Reshaping an antibody against a helical site on a radical SAM protein

A binder to this site has to cover exposed hydrophobic side chains, including tryptophan, phenylalanine and several isoleucines, while accommodating the charged and polar groups among them. The site is a mostly helical surface of a radical SAM protein from Bacillales, and the sequence used may be just one domain of it. The binder is an antibody Fv. All structures and binding effects here are computed with a model, not measured.

Target sequence: MSEHFTYDPRLKIMIPTLDKPWTTYSMQTQNLILTEWEKIRGHIPDKIIEVEKEINRKQELLNHEEDFDTSCELNGEIAELASIINDLWIWFRATQHVSPVKTHS

Starting design: VH: EVQLVQSGAEVKKPGESLKISCKGSGYTFTNFMIGWVRQMPGKGLEWMGLISPSNSKLEYSPSFQGQVTISADKSITTAYLQWSSLKASDTAMYYCARGKVTGVLIFDSWGQGTLVTVSS VL: DIVMTQTPLSSPVTLGQPASISCRSSQSVTFGDDLNFLSWLQQRPGQPPRLLIYEGSNRFSGVPDRFSGSGAGTDFTLKISRVEAEDVGVYYCMQDLEVPDTFGGGTKVEIK

A model of the two together, with the target as the first chain:
């Protein structure tokens, strides 16, 4: 397990968890972090698609559900899955959080 | 019915502050993101940024970072776009749009727009 | 930033004839084998934008089948097979692969 990444059990991916400013890492360490992050990022679109499939399945169940308590439970599950997708999307585009110096150059 | 209703047109002077709103209804507000798009008079569309209302996570276009503040209040299903000090160059139509992530992001519902006019 | 270049800037079309709009990006907006981070929007005069096509080729719900999208990588096309009076407006492509999202400059479709 890289010391610069932490597993997020909700998102089910490793996310960067840097404990010092980016500029204090050596260029060699910065390159290692960026390389590892690109591998993780490359899997995010597939994870979004899988979570979307689960949302669609639960939405179909909800469309045919007549019990109020079960309907509320399904809505809550869909809301949590949707929030997971939204967070994964933002991480997928979050190159700036790992490599802020590049936005200047 | 999914609706995004924006606050009314604004006429302001340079240096004044402004906060415009986008109220979502007809859907679970925290399931979707809200994006803001600027259209200057007679010009095309410009993406300003995006917010996830469930946890207030943000993306800003570099062109607008530090120029505006995007926020949301999920308890009243409303997103906001805010300036601390308006400039004449902020004169534009501002749209909010609902973002759905399905593999890519799509803006599947749009507000009616808020015209902001800033003149001395 | 990914630059999106649309051609033509203006497309005057006789009613019932086809229109074709090109969008070229400065770098690929296709991820992996076939995930296209490319949408087409329509803005009718005096109206907000409206989604037509997502993922390069998927028609959004309620969009007539005379609209079609195609392409991959850096080259995408929106086609209107038979232009109707209600199709007058400005069409934009948009990429959402990288921050910032960027739009093409727009293509005005008008009846001649």
């Amino acid at each position: 397990m890289s010391e610069h990444f932490t597993y997020d059990p909700r998102l089910k991916i490793m996310i960067p968890t840097l404990d010092k400013p980016w500029t204090t890492y050596s260029m060699q360490t910065q390159n290692l972090i960026l390389t590892e992050w690109e591998k993780i990022r490359g899997h995010i679109p597939d994870k979004i698609i899988e979570v979307e499939k689960e949302i669609n399945r639960k939405q179909e169940l909800l469309n045919h559900e007549e019990d109020f308590d079960t309907s509320c439970e399904l809505n809550g599950e869909i809301a949590e899955l949707a929030s997971i997708i939204n967070d994964l999307w933002i991480w997928f585009r979050a190159t700036q959080h790992v490599s802020p110096v590049k936005t200047h150059s | 019915e999914v609706q995004l209703v924006q606050s009314g047109a604004e006429v302001k002077k340079p240096g004044e502050s402004l906060k415009i709103s986008c109220k979502g209804s007809g859907y679970t507000f925290t399931n979707f993101m809200i994006g803001w798009v600027r259209q200057m008079p007679g010009k095309g569309l410009e993406w300003m940024g995006l917010i996830s209302p469930s946890n207030s996570k943000l993306e800003y276009s570099p062109s607008f970072q530090g120029q505006v503040t995007i926020s949301a209040d999920k308890s009243i299903t409303t997103a906001y776009l805010q300036w601390s000090s308006l400039k004449a160059s902020d004169t534009a139509m501002y749209y909010c749009a609902r973002g759905k992530v399905t593999g890519v992001l799509i803006f599947d519902s749009w507000g009616q727009g808020t015209l902001v006019t800033v003149s001395s | 930033d990914i630059v999106m270049t649309q051609t033509p800037l203006s497309s005057p079309v006789t009613l019932g004839q086809p229109a074709s709009i090109s969008c070229r990006s400065s770098q690929s907006v296709t991820f992996g084998d076939d995930l296209n981070f490319l949408s087409w929007l329509q803005q009718r005069p005096g109206q907000p934008p409206r989604l037509l096509i997502y993922e390069g080729s998927n028609r959004f719900s309620g969009v007539p089948d005379r609209f079609s999208g195609s392409g991959a990588g850096t080259d995408f096309t929106l086609k209107i097979s038979r232009v109707e009076a209600e199709d007058v407006g400005v069409y934009y492509c948009m990429q959402d692969l990288e921050v910032p999202d960027t739009f093409g400059g727009g293509t005005k479709v008008e009846i001649k």

Antibody residues are marked HC for the heavy chain or LC for the light chain, and are numbered sequentially along each chain. At the start, HC M33, HC V101, HC L105, LC F37 and LC D96 surround target W89, while HC E59 and LC D101 form salt bridges with target R93. Each trial is compared with the parent sequence, meaning the best design so far.

Trial 1 makes HC T30→N in CDR-H1, with no appreciable predicted change. Threonine and asparagine both only graze target N86, so one peripheral polar group replaces another. HC K57 picks up a contact with target I90, but the parent sequence stays.

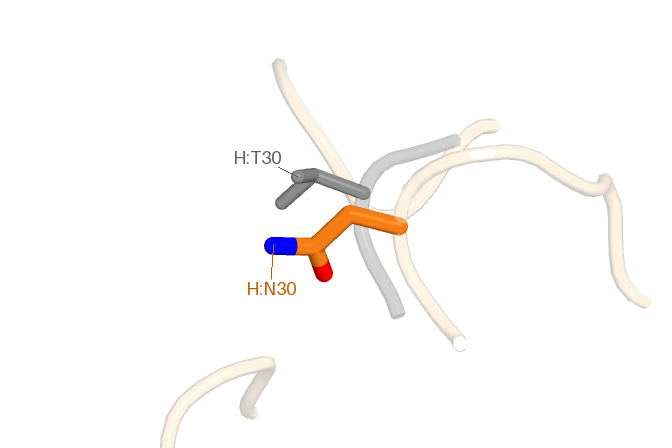
HC T30→N, with the old side chain in gray and the new in orange; target residues, blue in close-ups, are too distant to be drawn here. Dashes in these pictures mark polar contacts in a single prediction; a bond that most other predictions lack is treated as absent in the text.

Trial 2, HC V101→W in CDR-H3, gives a large predicted loss. Valine fits against target I48, I85 and W89, whereas the tryptophan variant cannot be placed reliably on the target. The indole is probably too big for this hydrophobic recess. Valine is retained.

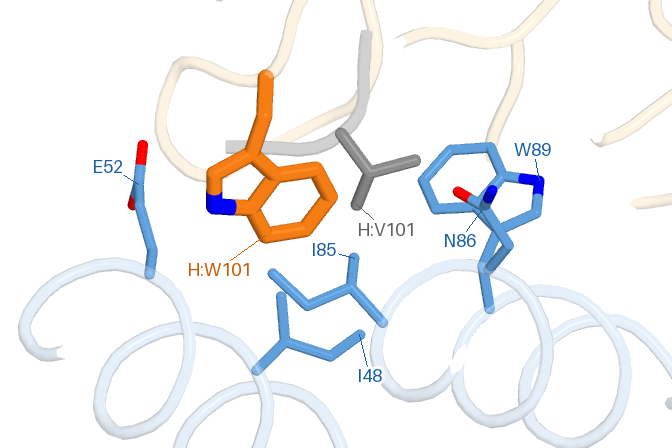
HC V101→W beside target I48, E52, I85, N86 and W89.

In trial 3, LC V99→E in CDR-L3 is predicted to destabilize the complex and is dropped. Glutamate lies against target R93, as valine does, but forms no salt bridge with it. The variant may pay for partly burying a charge without pairing it, and a new hydrogen bond from HC S54 to target S83 does not make up the difference.

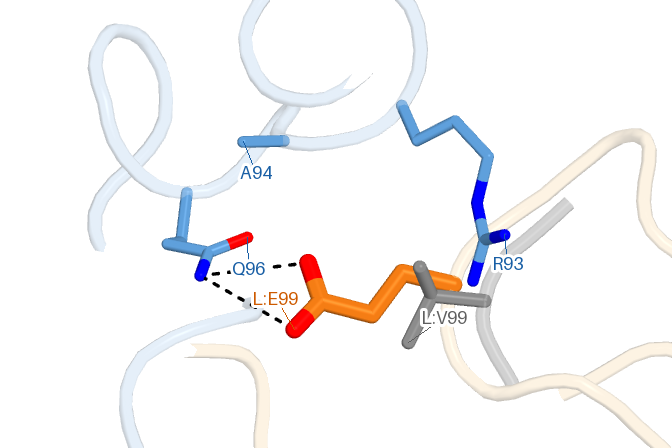
LC V99→E with target R93, A94 and Q96.

Trial 4 introduces HC M33→F in CDR-H1 and yields a predicted gain. Phenylalanine touches the same target residues as methionine, N86, W89 and I90, and HC K57 now also meets target I90. A rigid ring may cover this largely nonpolar patch with less loss of freedom than a flexible methionine. The mutation joins the parent sequence.

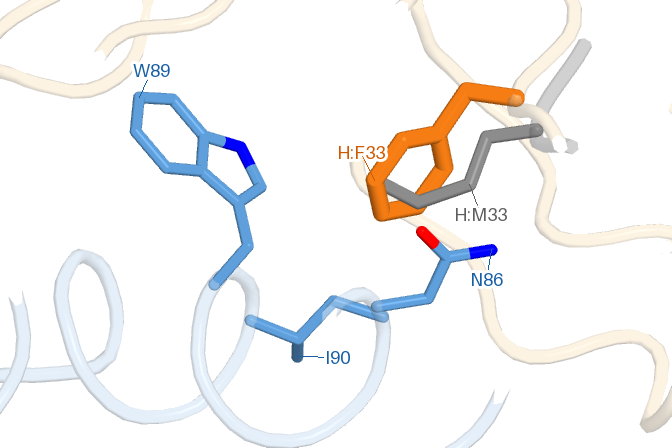
HC M33→F with target N86, W89 and I90.

Trial 5, LC D96→S in CDR-L3, is predicted to stabilize the complex. Serine preserves both the packing against target W89 and the backbone hydrogen bond to target R93, and HC N31 gains a backbone hydrogen bond to target N86. Neither of the aspartate's contacts requires a charge, so a small neutral residue is plausibly easier to bury beside the indole. Serine is carried forward.

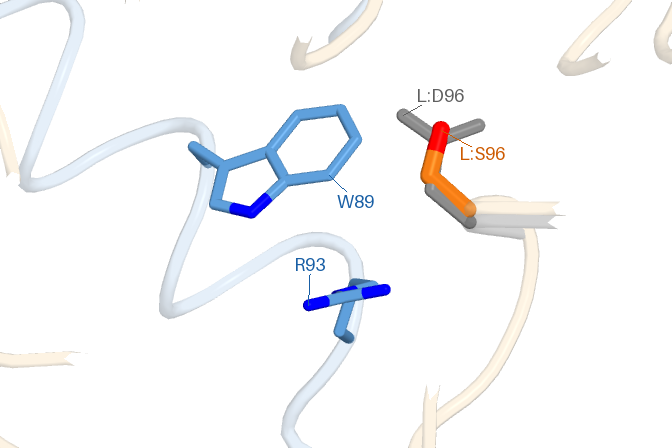
LC D96→S with target W89 and R93.

Trial 6 makes LC D101→S in the same loop, and the result is a large predicted loss. This aspartate forms a salt bridge with target R93, and without it the model finds no dependable binding arrangement. The contrast with trial 5 suggests that the value of an acid depends on whether its charge has a partner. LC D101 stays.

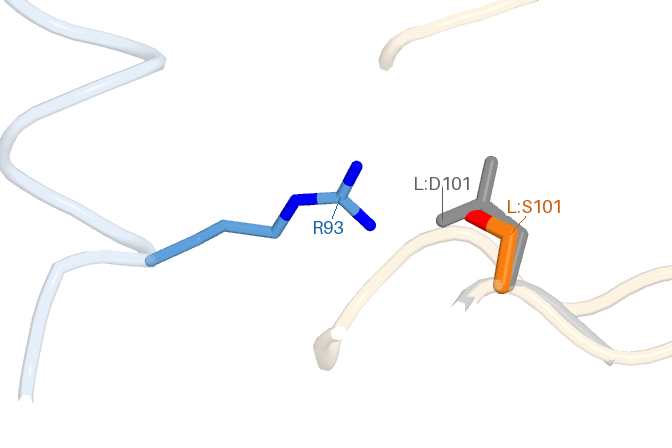
LC D101→S near target R93, with the variant laid onto the earlier design's pose.

In trial 7, HC F33→H is predicted to destabilize the complex strongly. Histidine still contacts target N86 and I90, and adds a hydrogen bond to the former, but it loses phenylalanine's packing against target W89. A polar ring seems poorly suited to this patch even when it finds a hydrogen bond. Phenylalanine remains.

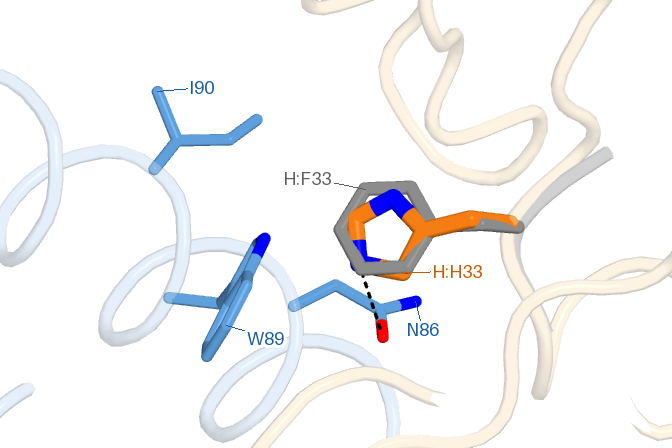
HC F33→H with target N86, W89 and I90.

Trial 8, HC E59→D in CDR-H2, brings a predicted loss and is set aside. The shorter acid keeps the salt bridge with target R93 but no longer reaches target I90. Elsewhere, HC N31 loses its backbone hydrogen bond to target N86, while HC K57 gains contact with target D87. Glutamate's extra methylene may let the charges pair without disturbing the surrounding fit.

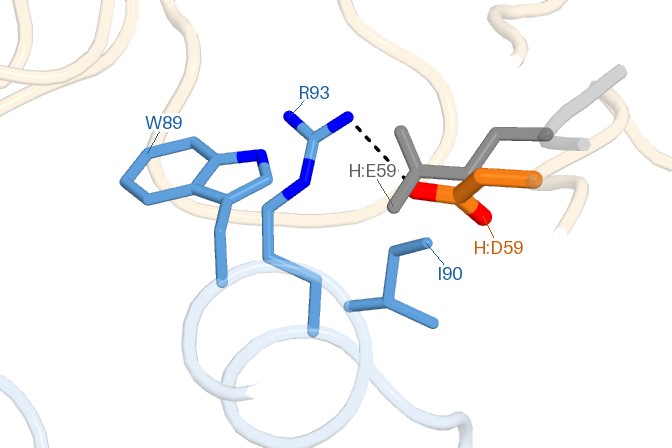
HC E59→D with target W89, I90 and R93.

Trial 9 tests HC N31→A in CDR-H1 and leaves predicted binding about the same. Alanine gives up the contact with target A82 but holds the hydrogen bond to target N86, which runs through the backbone. The asparagine side chain apparently contributes little, and the parent sequence is unchanged.

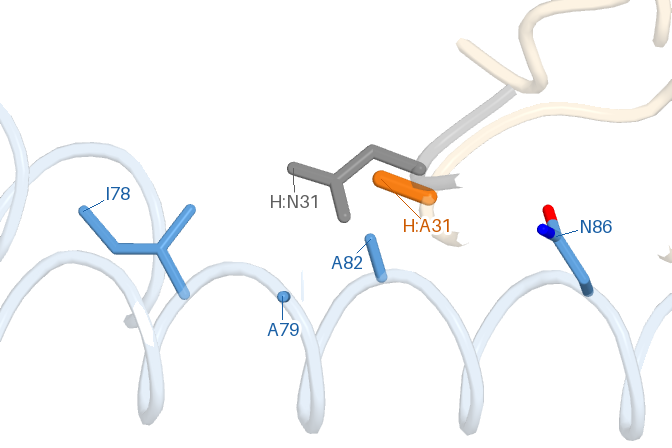
HC N31→A with target I78, A79, A82 and N86.

In trial 10, HC F33→I is predicted to be roughly neutral. Isoleucine keeps contact with target N86 but not with W89 or I90. Meanwhile HC V104 comes against target W89 and HC K57 against target D87, which may compensate. The mutation is not adopted.

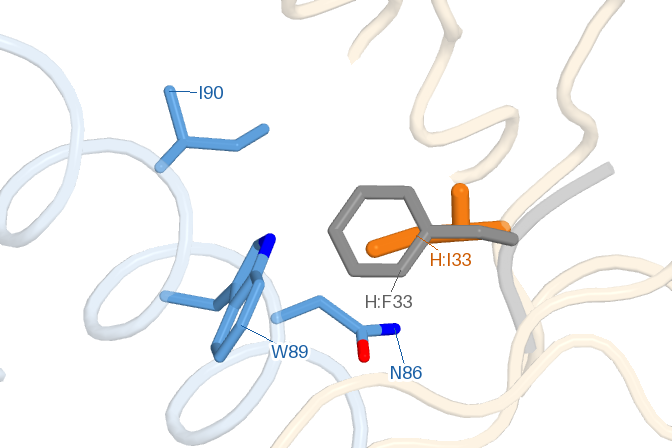
HC F33→I with target N86, W89 and I90.

Trial 11, HC F33→L, comes out level with the parent sequence in the prediction. Leucine also retains only the contact with target N86, this time with nothing gained elsewhere. The contacts alone do not explain the tolerance, but a bulky aliphatic group seems able to stand in for the ring. Phenylalanine is kept.

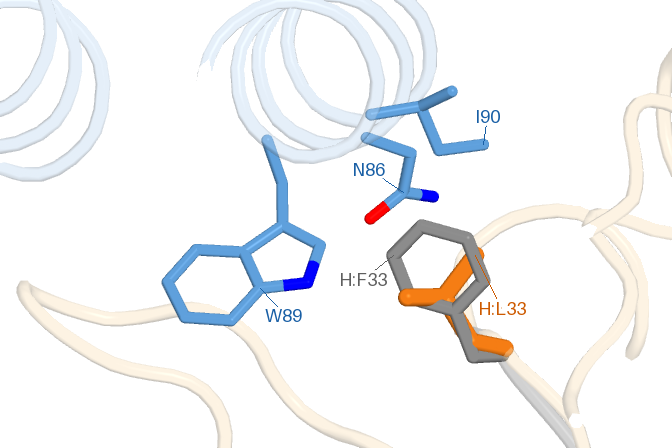
HC F33→L with target N86, W89 and I90.

Trial 12 makes LC F37→W in CDR-L1 and produces a large predicted loss. Both rings rest against target W89 and F92, but with tryptophan present, LC S96 loses its contact with target W89. The larger ring may crowd an already close fit, and it is not retained.

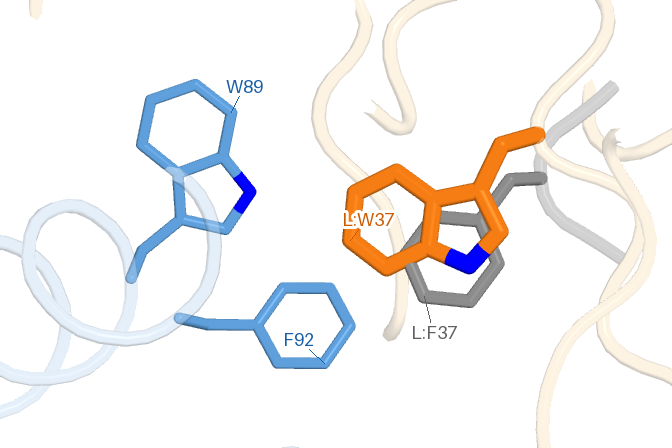
LC F37→W with target W89 and F92.

In trial 13, HC G103→A in CDR-H3 is predicted to stabilize the complex. Glycine only brushes target I48, I49 and W89, whereas alanine packs against target I49. The added methyl group probably fills a small hydrophobic gap and may also stiffen the loop. The parent sequence now carries this alanine along with HC F33 and LC S96.

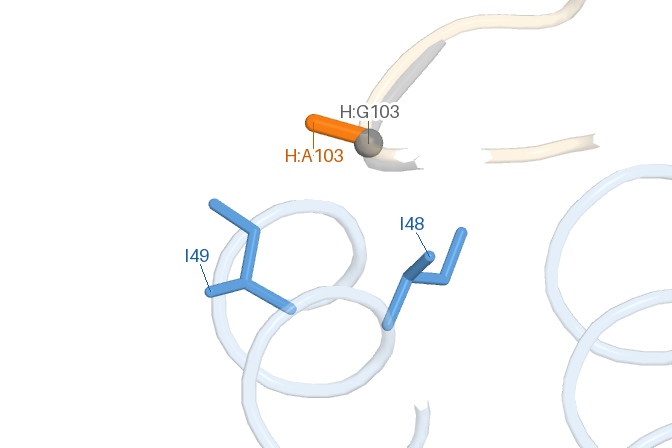
HC G103→A with target I48 and I49.

Trial 14 changes the adjacent residue, HC T102→D, at a large predicted loss. In the parent sequence, threonine makes only glancing contact with target I48 and E52. Aspartate puts a negative charge close to that glutamate, and the backbone hydrogen bond between HC N31 and target N86 disappears. Repulsion is the likely cause, so even a lightly engaged position can be sensitive to charge. Threonine stays.

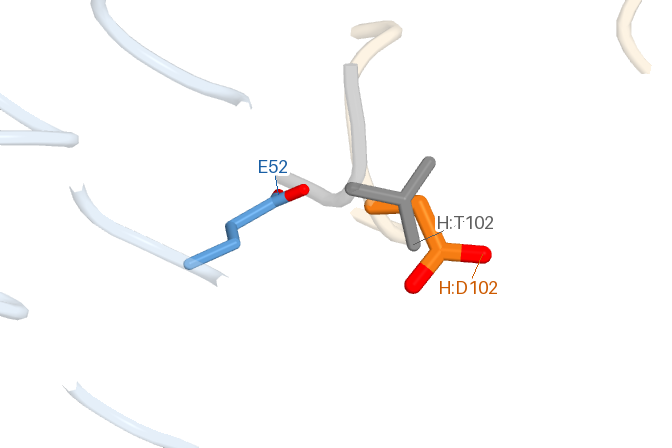
HC T102→D with target E52.

Trial 15, HC F107→Y in CDR-H3, makes little predicted difference. Neither ring has a lasting contact with the target, so the added hydroxyl presumably has nothing there to engage. The parent sequence stands.

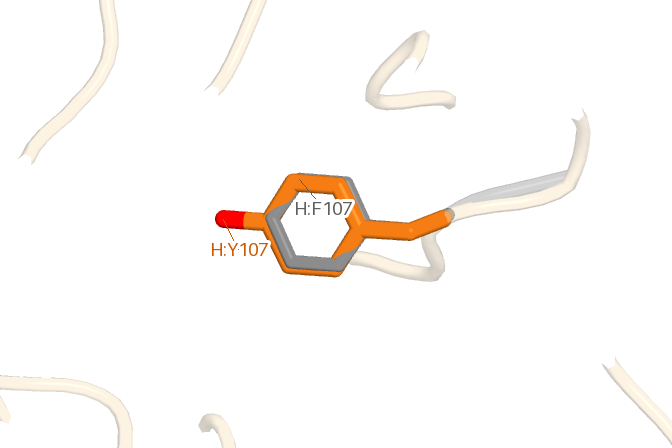
HC F107→Y, with no target residue near enough to be drawn.

In trial 16, HC F33→T leads to a large predicted loss and is discarded. Threonine holds on to target N86 but not W89 or I90. HC E59 takes over from HC K57 against target I90, and LC L35 loses contact with target P45. Isoleucine and leucine have the same direct contact as threonine without the penalty, which points to its smaller size and greater polarity as the problem.

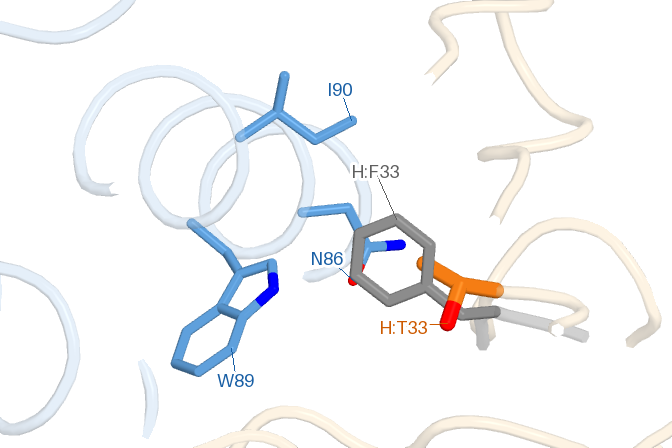
HC F33→T with target N86, W89 and I90.

Trial 17 makes HC L105→M in CDR-H3, and predicted binding is essentially unchanged. Both side chains lie against target W89, and their similar size and hydrophobicity seem to make them interchangeable. Leucine remains.

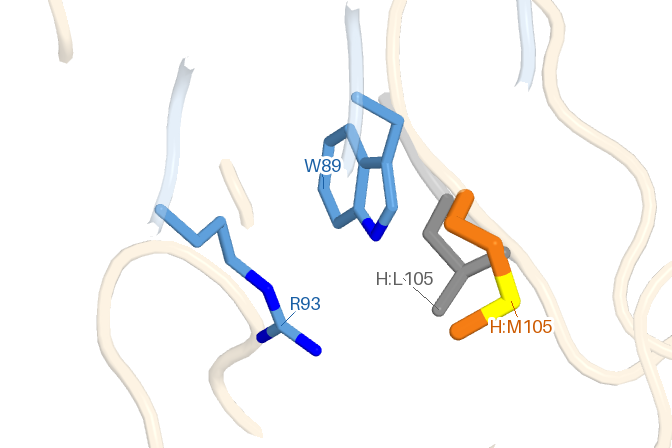
HC L105→M with target W89 and R93.

Trial 18, HC E59→W, is predicted to destabilize the complex severely. Glutamate pairs with target R93, while the tryptophan variant has no trustworthy modelled placement. Loss of the charge and addition of bulk could both contribute, and this mutation does not separate them. Glutamate is kept.

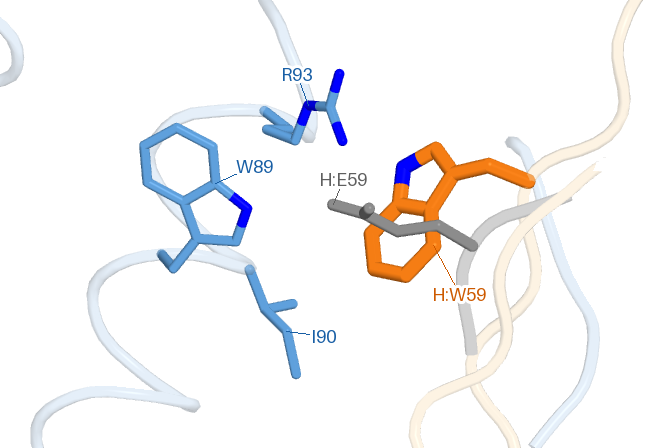
HC E59→W with target W89, I90 and R93.

The best design overall combines HC M33→F, HC G103→A and LC D96→S. It shows a large predicted gain over the starting design, and its interface is modelled with confidence.

Final design: VH: EVQLVQSGAEVKKPGESLKISCKGSGYTFTNFFIGWVRQMPGKGLEWMGLISPSNSKLEYSPSFQGQVTISADKSITTAYLQWSSLKASDTAMYYCARGKVTAVLIFDSWGQGTLVTVSS VL: DIVMTQTPLSSPVTLGQPASISCRSSQSVTFGDDLNFLSWLQQRPGQPPRLLIYEGSNRFSGVPDRFSGSGAGTDFTLKISRVEAEDVGVYYCMQSLEVPDTFGGGTKVEIK

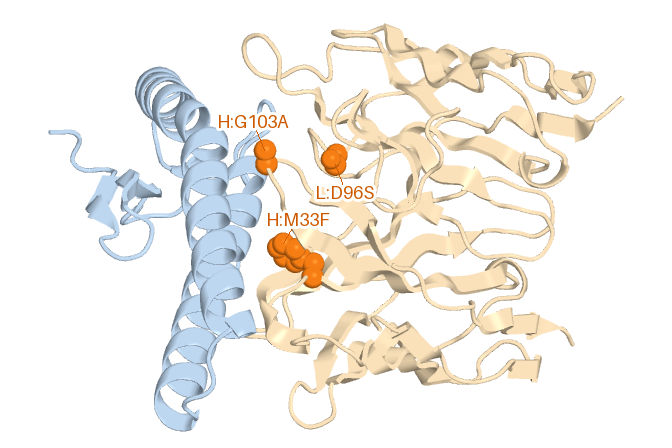
The whole final complex, with the target in pale blue, the binder in pale orange and the side chains that differ from the start as orange spheres.

The predictions favor a closely fitted hydrophobic surface around target W89 and its neighbors. HC 33 does best with a bulky nonpolar residue: phenylalanine, isoleucine and leucine are comparable, methionine is less favorable, and histidine and threonine are much worse. Valine suits HC 101, alanine at HC 103 reaches target I49, and either leucine or methionine serves at HC 105. Phenylalanine at LC 37 and a small neutral serine at LC 96 complete the surroundings of target W89.

They also favor acids where these pair with target R93, namely aspartate at LC 101 and glutamate, in preference to aspartate, at HC 59. The changes tried at HC 30, HC 31 and HC 107 matter little. For predicted binding, the things to avoid are removing either of those acids, placing tryptophan at HC 59, HC 101 or LC 37, and leaving an unpaired negative charge at LC 96, at LC 99 or, above all, at HC 102 beside target E52.